Researcher: The target is a helix-turn-helix transcriptional regulator from Eubacteriales: MISYKPLWKLLIDHNMTKTDLQRAIKCSSNTIGKMTRGETISMKNLIEICELFNCQLSDIAIIENDKKIIEND

The starting 93-residue minibinder is: MSDIEKAIIIVKAMKKSGELSFKNLYEAKRLLKKAVKKLNMNEKMQQALQRVKNAFKMSDDPEEKAELAFYARRKFVKAYEKDIANGGSALNQ

Where do they meet?

Modeller: Binder helices 3 and 4 cover the target's helical W8, L11 and I12, bordered by charged K5, K9, D13 and K18 and a loop at N15–T17. All structures and binding effects here are computed predictions, not measurements.

Researcher: Would L20I with M58K be worth keeping?

Modeller: No, predicted binding declines, with no reliable pose. Binder loop residue L20 lay against target I70, and M58 against W8, L11, I12 and K18. Lysine's charge may suit that greasy patch poorly, though either swap could be responsible.

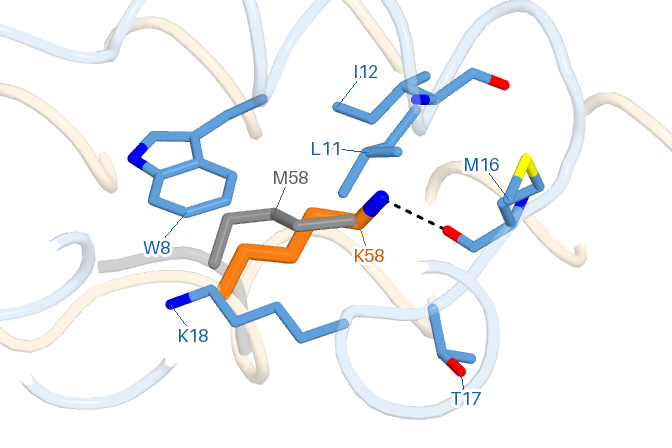
M58K by target W8, L11, I12 and K18, with the old side chain gray, the new orange and target residues blue. Only one of the repeated predictions is pictured each time, with dashes for its possible hydrogen bonds; the text counts only contacts that most of the models share.

Researcher: Is the F22L, K34R mutant a stronger binder?

Modeller: Yes, it is predicted stronger and becomes the incumbent. Neither helix 2 position touches the target consistently, before or after, and binder E63 leaves target K68. The contacts don't explain the gain.

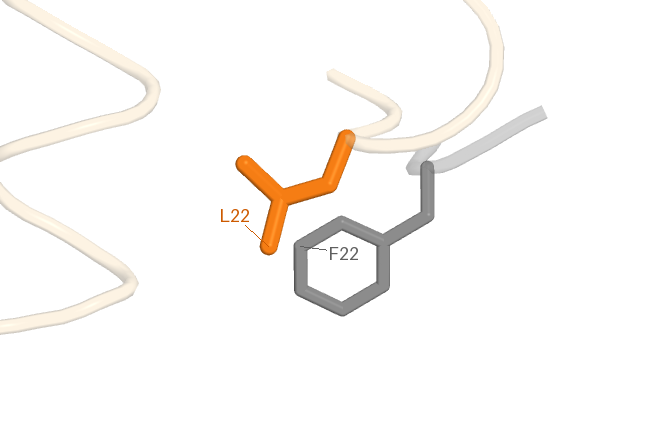
F22L, with the old binder overlaid on the new pose and no target residue nearby.

Researcher: Does E64G with E67V strengthen binding?

Modeller: No, modelled binding weakens sharply, and the pose is uncertain. On binder helix 4, E64 rested against target K5 while E67 formed salt bridges with K5 and K9. Removing acids beside those lysines probably costs attraction.

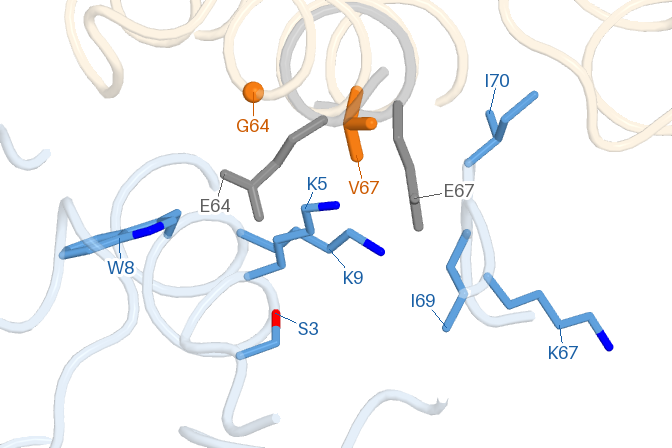
E64G and E67V near target K5, W8 and K9.

Researcher: Would A79K raise or lower binding?

Modeller: Lower it greatly, the prediction says, leaving no dependable pose. Binder A79, on helix 4, had no lasting target contact, so the cause is unclear.

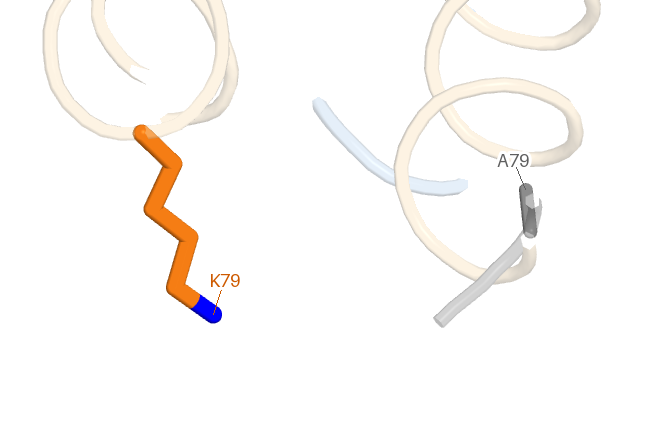
A79K overlaid on the earlier pose, with no target residue nearby.

Researcher: Does E63F sacrifice binding strength?

Modeller: Yes, predicted strength drops. Binder E63, on helix 4, only grazed target K67, whereas phenylalanine lies against K67 and I70. The extra packing may not repay losing an acid near a lysine.

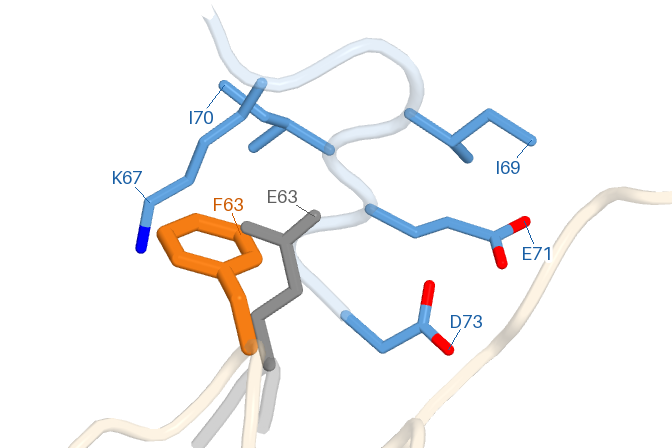
E63F near target K67 and I70.

Researcher: Would E64Q with Y71W be worth adopting?

Modeller: No, predicted binding declines steeply, without a convincing pose. Binder Y71, on helix 4, lay across target K9, I12 and D13, hydrogen-bonding to D13. Tryptophan is bulkier and lacks the hydroxyl, while glutamine removes the charge beside target K5. Either could matter.

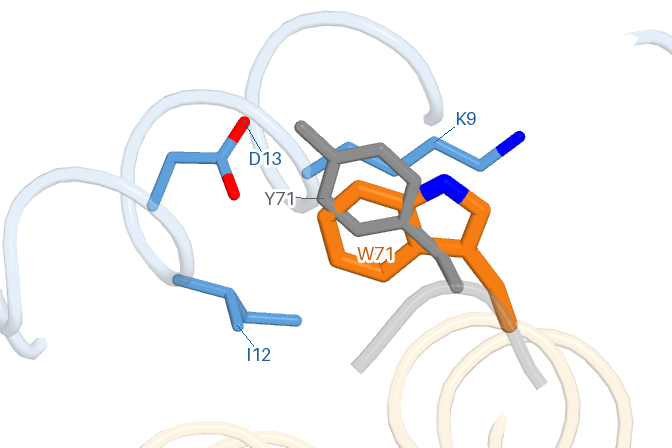
Y71W by target K9, I12 and D13.

Researcher: Is the R51L, E64K mutant stronger?

Modeller: No, it is predicted far weaker, and its placement is unresolved. Binder R51, on helix 3, leaned on target I12 and D13 and hydrogen-bonded to D13's backbone. Leucine's side chain cannot make that bond, and binder K64 might repel target K5.

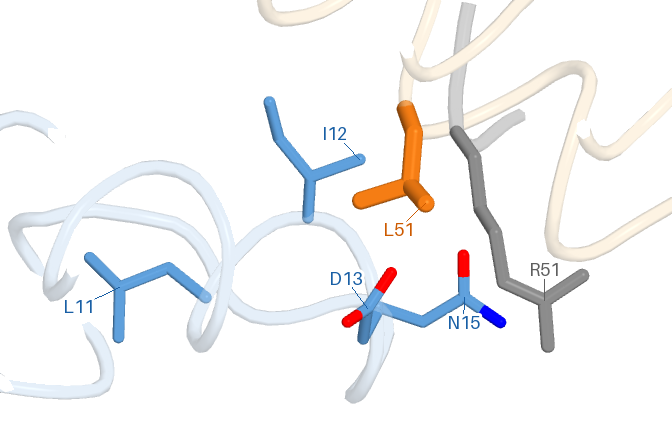
R51L overlaid on the earlier pose, near target I12 and D13.

Researcher: Does M58R with E67P bring stronger binding?

Modeller: No, computed binding weakens greatly, with no trustworthy pose. Arginine puts charge where binder M58 met target W8, L11 and K18. Proline gives up the salt bridges to target K5 and K9 and may distort helix 4.

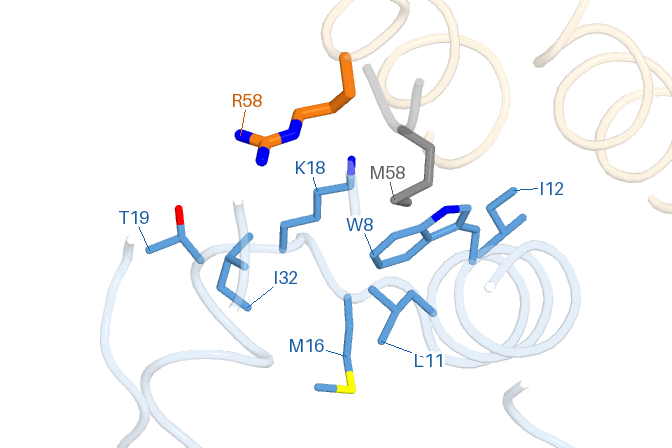
M58R overlaid on the earlier pose, near target W8, L11 and K18.

Researcher: Would L39E raise or lower binding?

Modeller: Raise it, by the prediction, so it carries forward. Neither side chain holds a target contact from helix 2. Binder M58 gains target I12, while E67 loses its packing on target K5 and salt bridge to K9. Any benefit seems indirect.

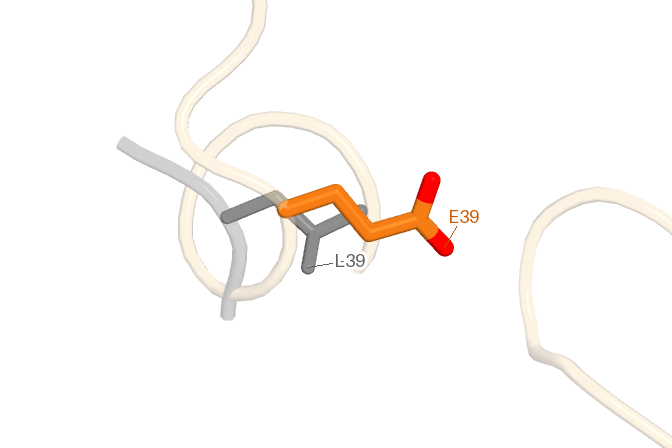
L39E, with no target residue nearby.

Researcher: Does R51T with A55K sacrifice strength?

Modeller: Yes, predicted strength falls. On helix 3, threonine keeps target I12 but loses D13, and lysine gives up alanine's contact with I12. The pose shifts, adding hydrogen bonds to target S3 and T36 but separating binder L68 from target K9. Perhaps lysine is too large here, or threonine too short.

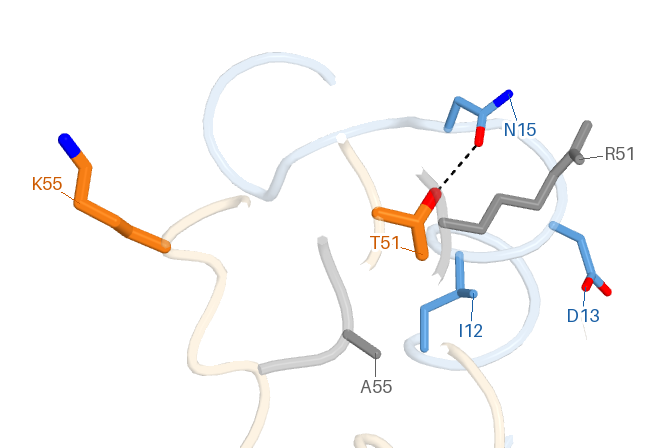
R51T and A55K near target I12, D13 and N15.

Researcher: Would A79K with I84V be worth keeping?

Modeller: Yes, predicted binding improves, making this the incumbent. Both helix 4 positions stay without regular target contact, and binder M58 loses target I12. A79K fared badly alone, but L39E has also arrived since, so I84V cannot simply take the credit. The contacts offer no explanation.

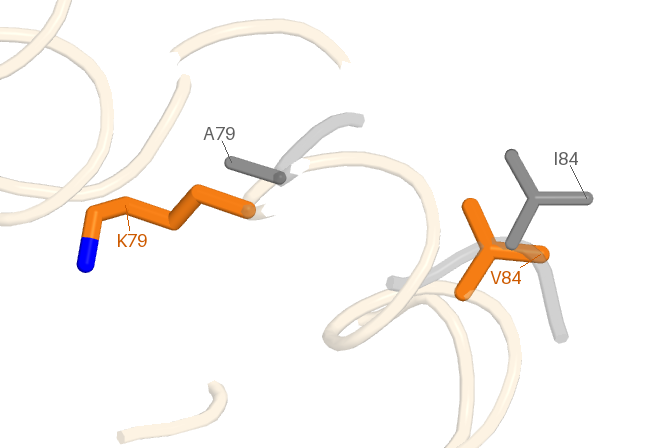
A79K and I84V, with no target residue nearby.

Researcher: Is the N54A, L68Y mutant stronger?

Modeller: No, it is predicted much weaker. Binder N54, on helix 3, skimmed target N15–T17; alanine brushes only N15. On helix 4, tyrosine keeps leucine's contacts with target W8, K9 and I12 and adds K5, but binder R51 loses its bond to D13's backbone. The larger ring may disturb the fit.

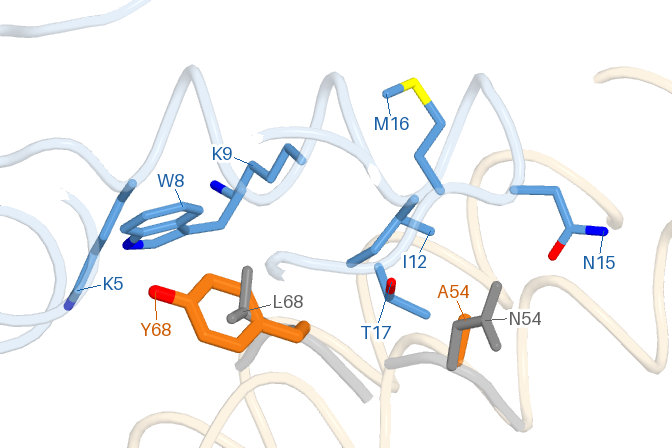
L68Y and N54A near target K5, W8, K9, I12 and N15.

Researcher: Does M58I with K78R strengthen binding?

Modeller: No, modelled binding weakens. Isoleucine keeps target W8, L11 and the backbone hydrogen bond to K18, but stops packing against K18. Binder position 78, on helix 4, has no stable target contact either way. Binder N54 gains a bond to target M16's backbone, while L68 loses target K9.

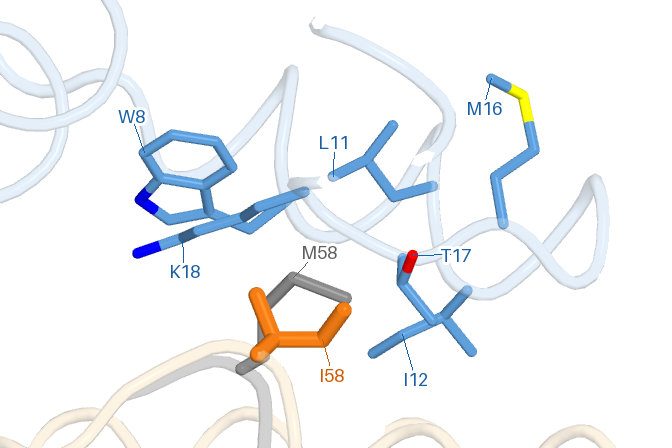
M58I near target W8, L11 and K18.

Researcher: Would E67K with L68F raise or lower binding?

Modeller: Lower it heavily, the model suggests, with no settled pose. Lysine puts a like charge where binder E67 paired with target K5 and K9. Phenylalanine, like tyrosine, may crowd leucine's spot against target W8 and I12.

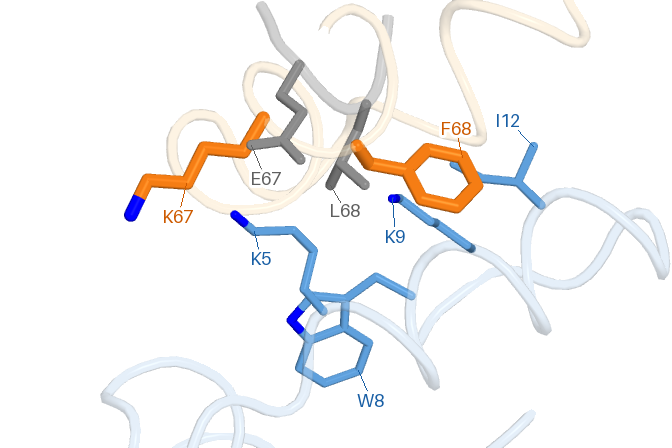
E67K and L68F overlaid on the earlier pose, near target K5, W8, K9 and I12.

Researcher: Does E64N with Y71R sacrifice strength?

Modeller: Yes, a great deal in the prediction, and the docking is uncertain. Binder E64 only brushed target K5 and W8, though its charge may still count. Arginine could pair with target D13, but replaces the ring lying over K9 and I12 and brings positive charge near K9.

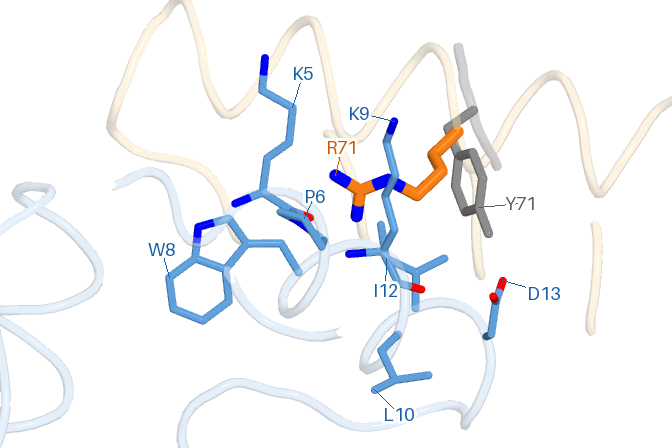
Y71R overlaid on the earlier pose, near target K9, I12 and D13.

Researcher: Would Q47V with E64A be worth adopting?

Modeller: No, predicted binding declines sharply, with no credible pose. Binder Q47, on helix 3, had a backbone hydrogen bond with target N15. Valine is less suited to helices and to that polar edge, and alanine again removes the acid near target K5.

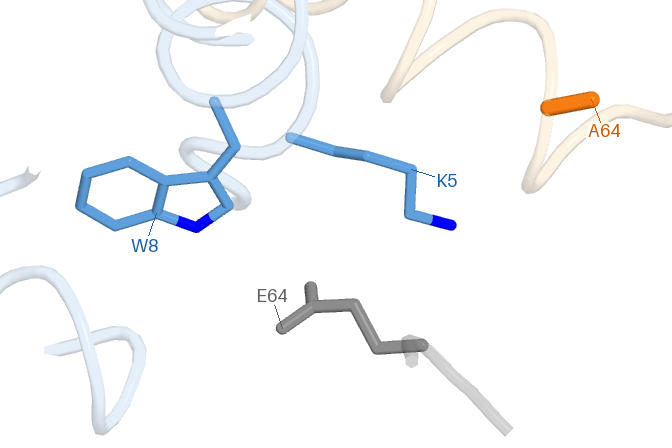
E64A overlaid on the earlier pose, near target K5 and W8.

Researcher: Is the Q50K, R73L mutant stronger?

Modeller: Yes, it is predicted stronger and becomes the incumbent. On helix 3, lysine only grazes target N15, where glutamine packed; position 73, on helix 4, still lacks consistent target contact. Binder Q47 gains a hydrogen bond to target N15, and N54 one to M16's backbone. Those may help, but neither swap is isolated.

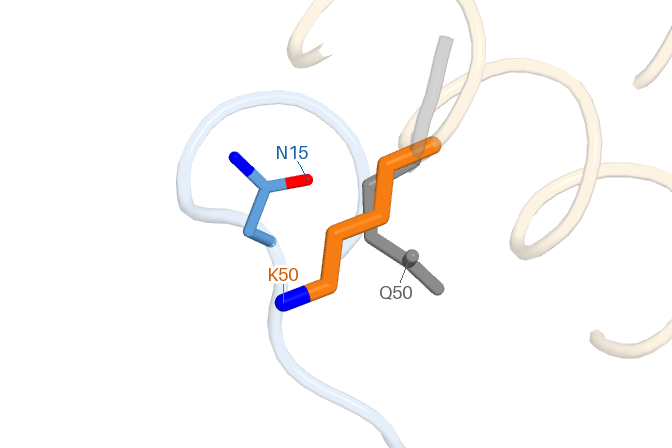
Q50K near target N15.

Researcher: Does M58I alone bring stronger binding?

Modeller: No, predicted binding weakens. Isoleucine keeps target W8 and the backbone bond to K18, but trades packing on L11 and K18 for I12. Binder Q47 also loses its bond to target N15. Methionine's longer, flexible chain probably spans this patch better.

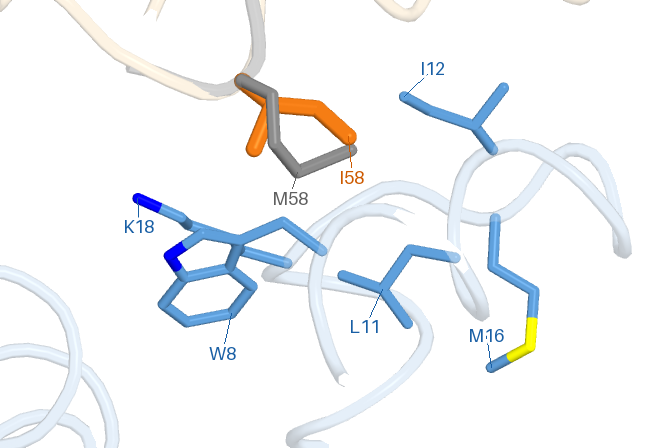
M58I near target W8, L11, I12 and K18.

Researcher: Which design comes out best?

Modeller: The one carrying F22L, K34R, L39E, Q50K, R73L, A79K and I84V, with a confidently modelled interface and far better predicted binding than the start: MSDIEKAIIIVKAMKKSGELSLKNLYEAKRLLKRAVKKENMNEKMQQALKRVKNAFKMSDDPEEKAELAFYALRKFVKKYEKDVANGGSALNQ

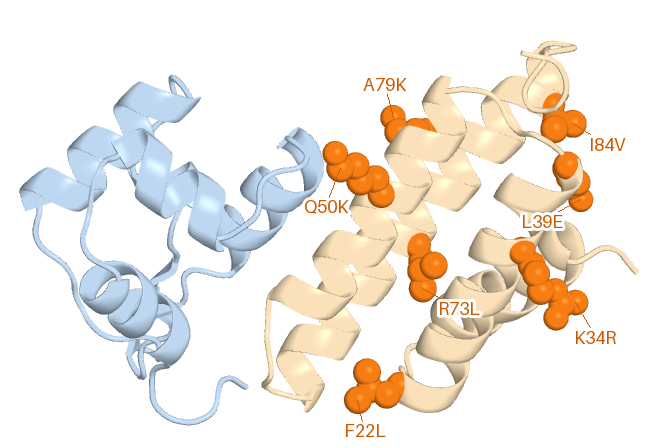
The final complex, target pale blue and binder pale orange, with side chains that differ from the start as orange spheres.

Researcher: What does this target want from a binder?

Modeller: The predictions favor an uncharged center: flexible M58 over target W8, L11 and K18, small A55 against I12, and leucine at 68 against W8, K9 and I12. Around it they favor matched polar groups. Binder E67 pairs with target K5; R51, Y71 and K75 engage target D13; and Q47 and N54 hydrogen-bond to the target loop at N15 and M16.

They disfavor charge or branching at binder 58, aromatics at 63 or 68, and replacing R51, Y71, E64 or E67. Every mutant lacking E64 fares far worse, despite its light contact. Most of these swaps come in pairs, so individual blame is tentative. The predicted gains all leave the central residues intact and arise from changes at the rim or away from the target, for reasons the contacts mostly leave open.